Engineer: A leucine on the target sits against both CDR-H1 and CDR-H3 of our antibody Fv. The target is a halobacterial output domain-containing protein from Halopelagius, or possibly one domain of it.

Target sequence: MNSPNENSNYRPSVAVVEHVAEHLDSDPLALKPLSNAIDPDVLDTFAETGSVAPDSELRFSYLGCDVVVFGDGRVQLSQADDAGDSSDRDE

Starting design: VH: EVQLQESGPGLVKPSQSLSLTCTVTGYSITSIARWNWLRQLPGNKLEWMGYINSRGSTDYNPSLKRRISITRDTSKNQFFLQLNSVTTEDTATYYCARQDYDAGEALAYWGQGTSVTVSS VL: DIQMTQTTSSLSASLGDRVTISCRASQDISKYLNWYQQKPDGTVKLLIYYASTLHSGVPSRFSGSGSGTDYSLTISNLDQDDIATYFCQQSDDDRLTFGGGTKLEIK

Analyst: That is Leu29, at a site it shares with hydrophobic Val14, Val17 and Pro28, acidic Glu18, Asp25 and Asp27, and basic Arg11. Target residues have no prefix, while H: and L: mark the binder's heavy and light chains, each numbered sequentially. Every structure and outcome here comes from a prediction model, with nothing measured in a lab.

Engineer: Each mutant is compared with the parent, the best design so far. What does H:Q99M do?

Analyst: H:Gln99, in CDR-H3, rests against Leu29. The mutant is a poorer predicted binder. It has no reliable pose, so why a more hydrophobic neighbour for leucine fares worse is unexplained.

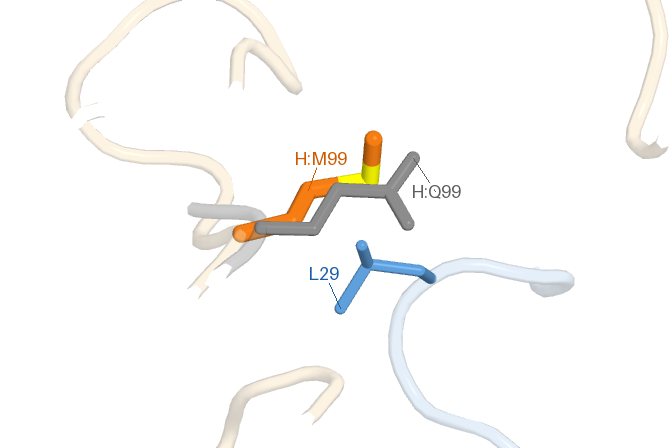
H:Q99M overlaid on the parent's pose near Leu29, with the old side chain gray, the new one orange and target residues blue. Here and below, any dashes link polar atoms that lie close in one sampled model; some don't hold up in repeat predictions, and the text doesn't count them.

Engineer: And H:D102N, further along that loop?

Analyst: H:Asp102 forms a salt bridge with Arg11. The mutant is inferior by the score, and its placement is uncertain. Asparagine has a similar shape but no charge, which suggests that the charge matters.

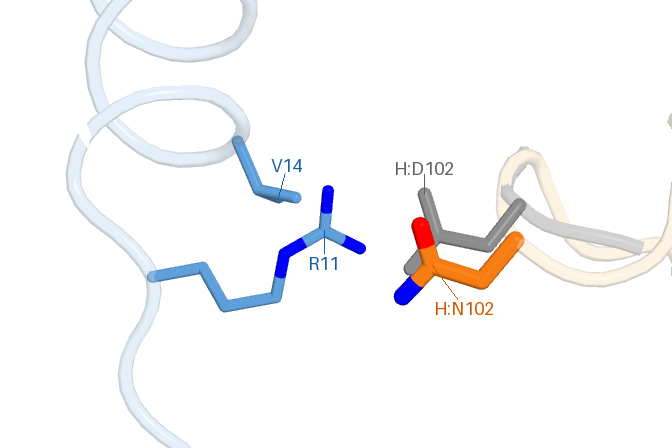
H:D102N overlaid on the parent's pose, beside Arg11 and Val14.

Engineer: What about H:I32W in CDR-H1?

Analyst: H:Ile32 nestles among Val14, Val17, Glu18 and Pro28, and its backbone hydrogen-bonds to Glu18. Tryptophan makes a poorer predicted binder. No dependable pose emerges, but the ring may be too large for that space.

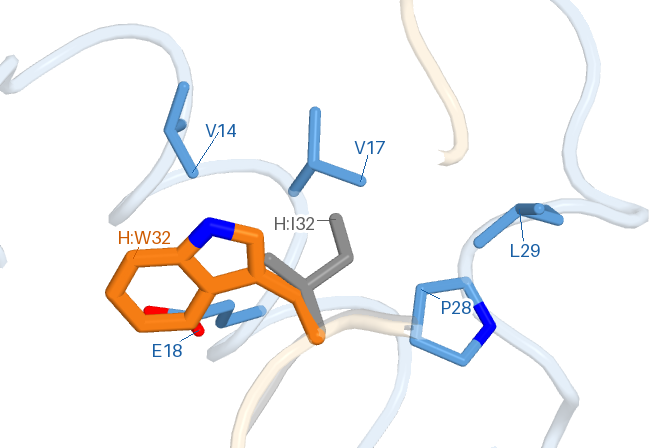
H:I32W on the parent's pose, among Val14, Val17, Glu18, Pro28 and Leu29.

Engineer: How do H:S31R and H:Y51R fare together?

Analyst: H:Ser31 in CDR-H1 grazes Glu18, and H:Tyr51 in CDR-H2 grazes Asp27. By the score, the pair is inferior. Arginines near acids look reasonable, but the model cannot place this mutant, and neither change can be blamed separately.

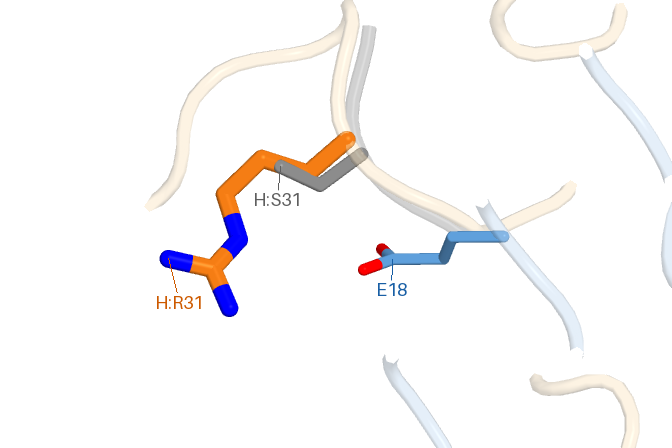
H:S31R on the parent's pose, next to Glu18.

Engineer: And H:S31R with H:A33G?

Analyst: H:Ala33, also in CDR-H1, only brushes Leu29, much as H:Ser31 does Glu18. This mutant is a better predicted binder and becomes the parent. H:Arg31 lies against Glu18 in a salt bridge, H:Gly33 still brushes Leu29, and H:Ile32 now reaches Leu29 too. The charge pair may help, and glycine may let the loop settle closer, but neither change is tested alone.

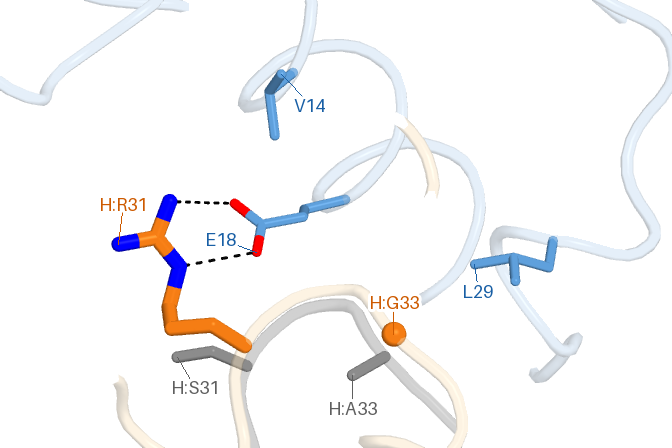
H:S31R and H:A33G with Val14, Glu18 and Leu29.

Engineer: Back in CDR-H3, what about H:D100E with H:Y101W?

Analyst: H:Asp100 has no steady target contact, while H:Tyr101 leans on Val17 and Leu29. The mutant is far inferior by the score, with no trustworthy pose. Both side chains grow, which may disturb the loop's fit.

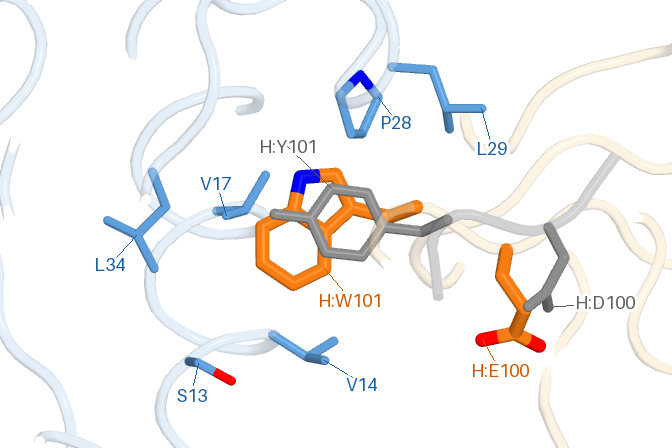
H:D100E and H:Y101W with Ser13, Val14, Val17, Pro28, Leu29 and Leu34.

Engineer: Suppose H:Y101W comes with H:Y51H.

Analyst: That replaces the tyrosine on Val17 and Leu29 and the one skimming Asp27. The result is a poorer predicted binder. H:His51 still skims Asp27, while H:Trp101 meets Val14 and Val17 and leaves Leu29. Losing that leucine contact may be part of the cost.

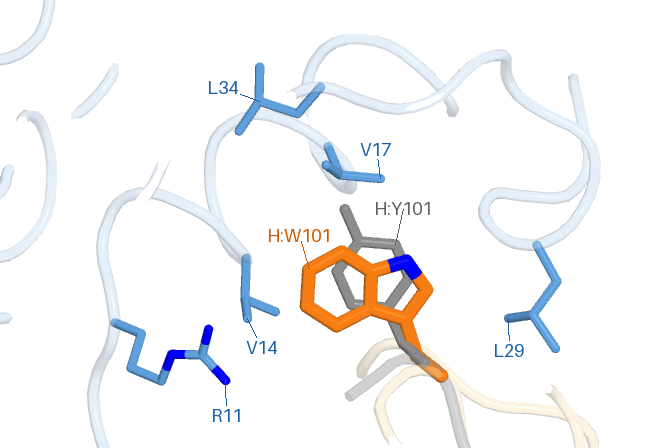
H:Y101W with Arg11, Val14, Val17, Leu29 and Leu34.

Engineer: What does H:Y101W do alone?

Analyst: Only the ring against Val17 and Leu29 changes. This is a much poorer predicted binder, and its pose is unresolved. In this parent, tryptophan is enough to cause a large loss, perhaps because the loop accommodates its bulk badly.

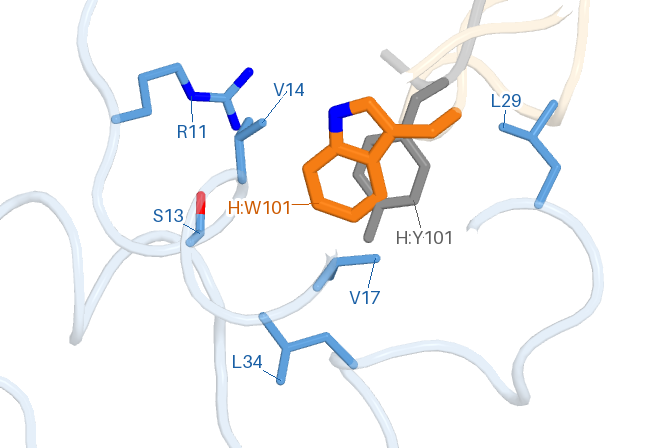
H:Y101W with Arg11, Ser13, Val14, Val17, Leu29 and Leu34.

Engineer: How about H:R31I with H:I32L?

Analyst: H:Arg31 pairs with Glu18, and H:Ile32 touches Val14, Val17, Glu18, Pro28 and Leu29. The score rates this mutant far inferior. There is no reliable pose, but isoleucine cannot form the salt bridge, and leucine branches differently from the residue it replaces. Either could matter.

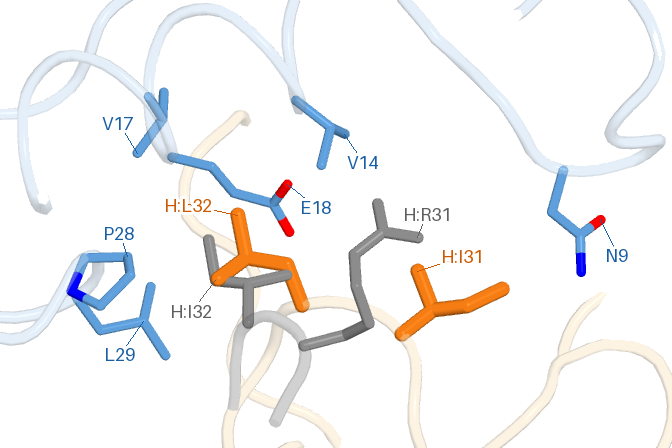
H:R31I and H:I32L with Val14, Val17, Glu18, Pro28 and Leu29.

Engineer: And H:R31N with H:E105W?

Analyst: H:Arg31 bridges to Glu18, while H:Glu105 in CDR-H3 lies against Leu29. Together the changes give a much poorer predicted binder that the model cannot place with confidence. Lost charge, added bulk or both may be responsible.

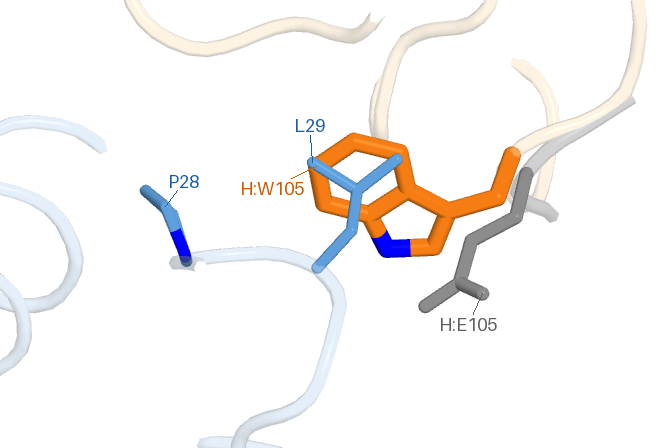
H:E105W overlaid on the parent's pose, near Pro28 and Leu29.

Engineer: What happens with H:E105N?

Analyst: Here only the glutamate against Leu29 is replaced. The mutant is superior by the score and becomes the parent. H:Asn105 keeps the contact and adds a hydrogen bond to the backbone of Leu29, although H:Gln99 slips away from that residue. A short, neutral amide probably suits this spot because it can bond to the backbone without holding a charge against leucine.

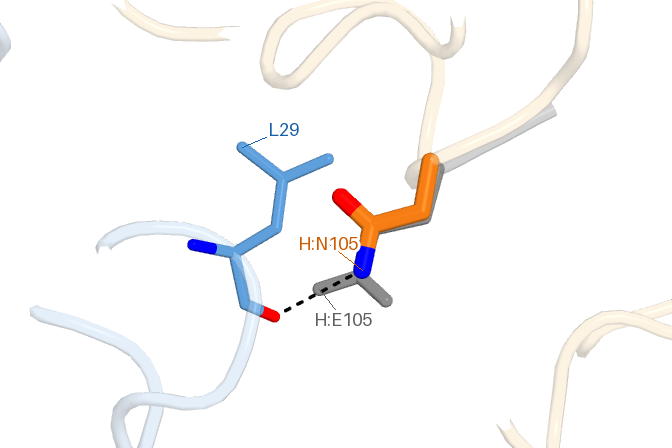
H:E105N beside Leu29.

Engineer: In CDR-H2, what does H:S54Y do?

Analyst: H:Ser54 makes only glancing contact with Pro28. Tyrosine there gives a far poorer predicted binder, with no settled pose. A light contact need not mean spare room, and the ring may not fit.

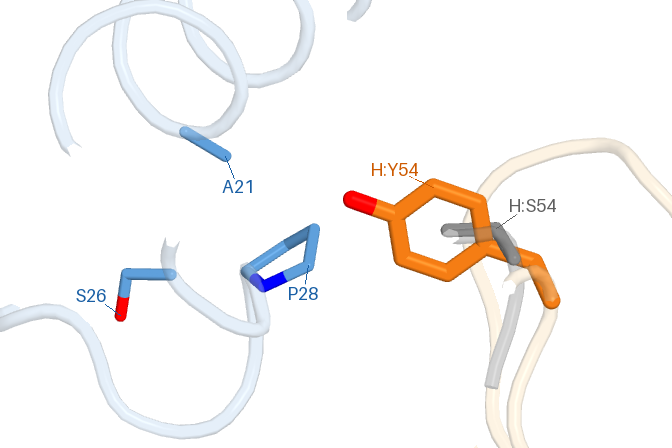
H:S54Y with Ala21, Ser26 and Pro28.

Engineer: And H:S54A with H:Q99L?

Analyst: In this parent, H:Ser54 just reaches Pro28 and H:Gln99 just reaches Leu29. The mutant is far inferior by the score, and its placement is uncertain. Such faint contacts do not explain the loss, though either polar side chain might help shape its loop.

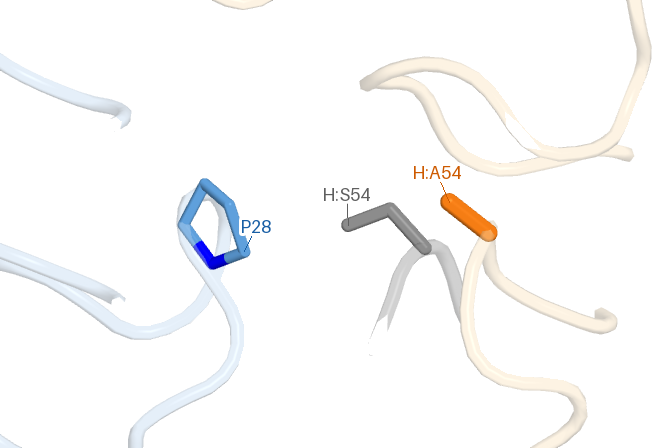
H:S54A beside Pro28.

Engineer: What about H:R55L?

Analyst: H:Arg55, in CDR-H2, lies along Glu22 and forms a salt bridge with Asp25. Leucine makes a much poorer predicted binder. It touches Ser26 instead, while H:Gln99 regains Leu29 and H:Tyr101 hydrogen-bonds to the backbone of Leu34. Those gains apparently cannot replace a positive charge facing this acidic stretch.

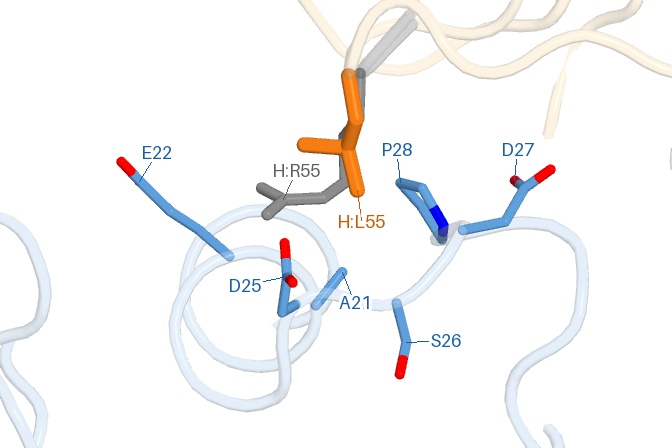
H:R55L with Glu22, Asp25, Ser26, Asp27 and Pro28.

Engineer: How does H:D102Y fare?

Analyst: It replaces the aspartate paired with Arg11. By the score, the mutant is inferior. H:Tyr102 contacts Arg11, Val14 and Pro40 and hydrogen-bonds to the backbone of Val14, while H:Tyr101 bonds to the backbone of Leu34. As with asparagine here, the missing salt bridge is the likely cost, even with a wider contact surface.

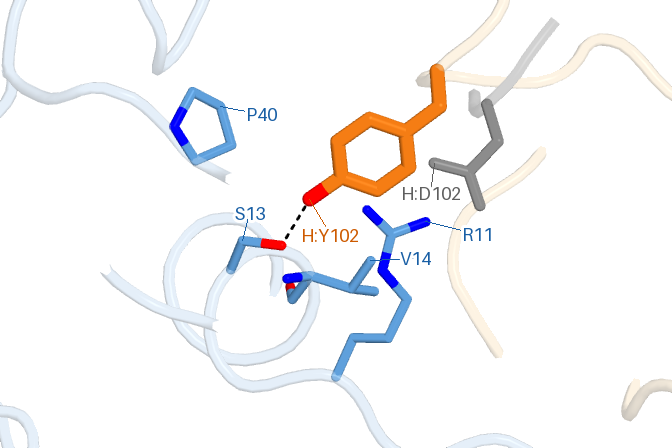
H:D102Y with Arg11, Ser13, Val14 and Pro40.

Engineer: What does H:Q99M do in the current parent?

Analyst: H:Gln99 now hardly meets Leu29. Methionine again gives a poorer predicted binder. It does settle against Leu29, so the contacts do not explain the result. Every hydrophobic replacement tried here belongs to an inferior mutant, hinting that glutamine's polar end has a role.

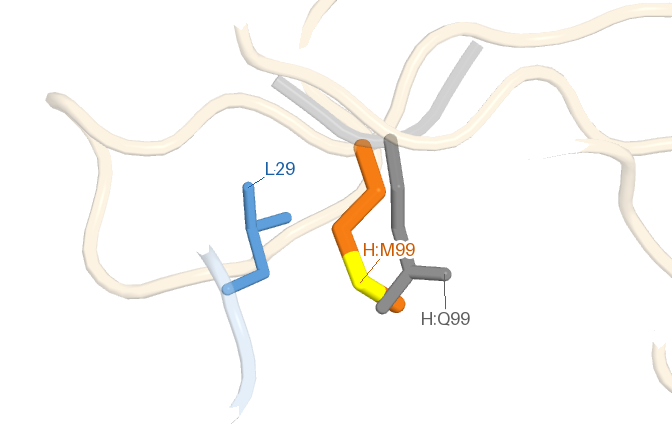
H:Q99M beside Leu29.

Engineer: And H:N53D with H:R55F?

Analyst: In CDR-H2, H:Asn53 touches and hydrogen-bonds to Asp27, while H:Arg55 engages Glu22 and Asp25. This pair is far inferior by the score and yields no dependable pose. Adding a negative charge and removing a positive one probably suits the acidic surface badly, though their shares cannot be separated.

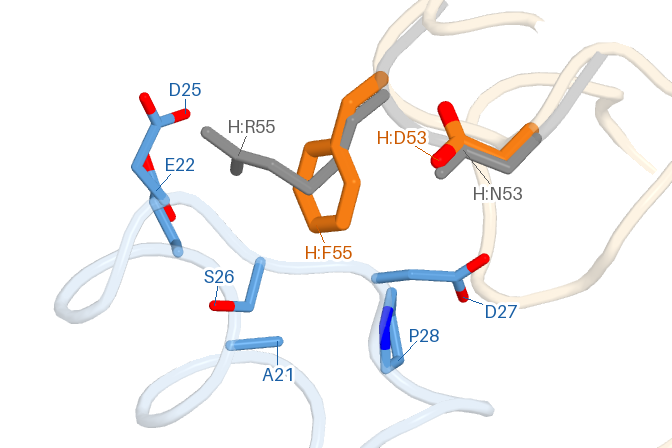
H:N53D and H:R55F on the parent's pose, near Glu22, Asp25, Ser26 and Asp27.

Engineer: What about H:Y101W with H:G104K?

Analyst: H:Tyr101 rests on Val17 and Leu29, and H:Gly104, also in CDR-H3, has no lasting target contact. The mutant is a better predicted binder, and both changes are kept. H:Trp101 spreads over Ser13, Val14, Val17 and Leu34, while H:Lys104 makes no steady contact. The contacts do not explain why tryptophan fares differently now. Lysine may alter the loop's shape or complement the target's overall negative charge. This parent also has H:Asn105, absent from the earlier tryptophan mutants, which may hold Leu29 as the ring moves away.

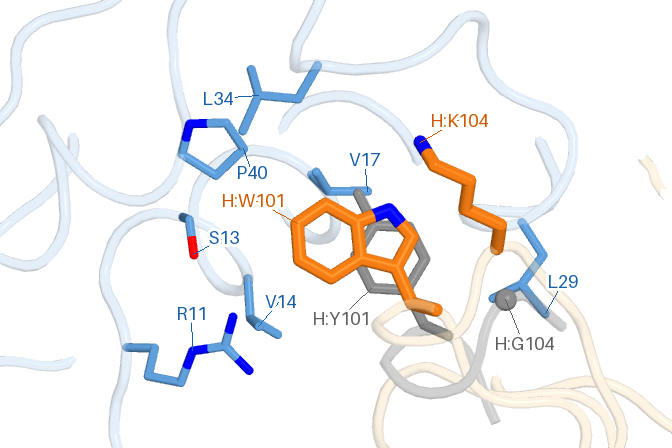
H:Y101W and H:G104K with Ser13, Val14, Val17, Leu29 and Leu34.

Engineer: Which design is best overall?

Analyst: That one, carrying H:S31R, H:A33G, H:Y101W, H:G104K and H:E105N. It is far superior to the start by the score, and its predicted interface is moderately confident.

Final design: VH: EVQLQESGPGLVKPSQSLSLTCTVTGYSITRIGRWNWLRQLPGNKLEWMGYINSRGSTDYNPSLKRRISITRDTSKNQFFLQLNSVTTEDTATYYCARQDWDAKNALAYWGQGTSVTVSS VL: DIQMTQTTSSLSASLGDRVTISCRASQDISKYLNWYQQKPDGTVKLLIYYASTLHSGVPSRFSGSGSGTDYSLTISNLDQDDIATYFCQQSDDDRLTFGGGTKLEIK

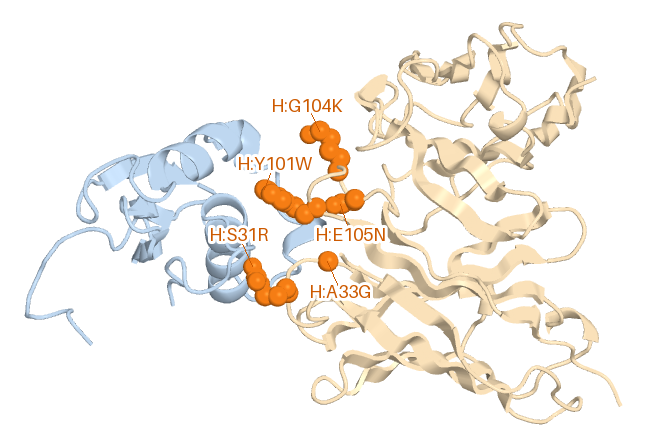
The whole final complex, with the target pale blue, the binder pale orange and side chains that differ from the start as orange spheres.

Engineer: So what does this target want from a binder?

Analyst: The predictions favor a hydrophobic centre surrounded by matched charges, all supplied by the heavy chain. H:Ile32 fits among Val14, Val17, Pro28 and Leu29, with an aromatic ring at H:101 also covering Val17. Tryptophan is favored there only in the design that has both H:Lys104 and H:Asn105. That asparagine provides a small amide for the backbone of Leu29.

Around this centre, the best model sets H:Arg31, which arrives together with H:Gly33, against Glu18. H:Arg55 faces Asp25, H:Arg34 and H:Asn53 face Asp27, and H:Asp102 faces Arg11.

The predictions disfavor large rings at H:32 and H:54 and methionine at H:99. They also disfavor trading the salt bridges at H:55 or H:102 for uncharged side chains, even when new contacts appear.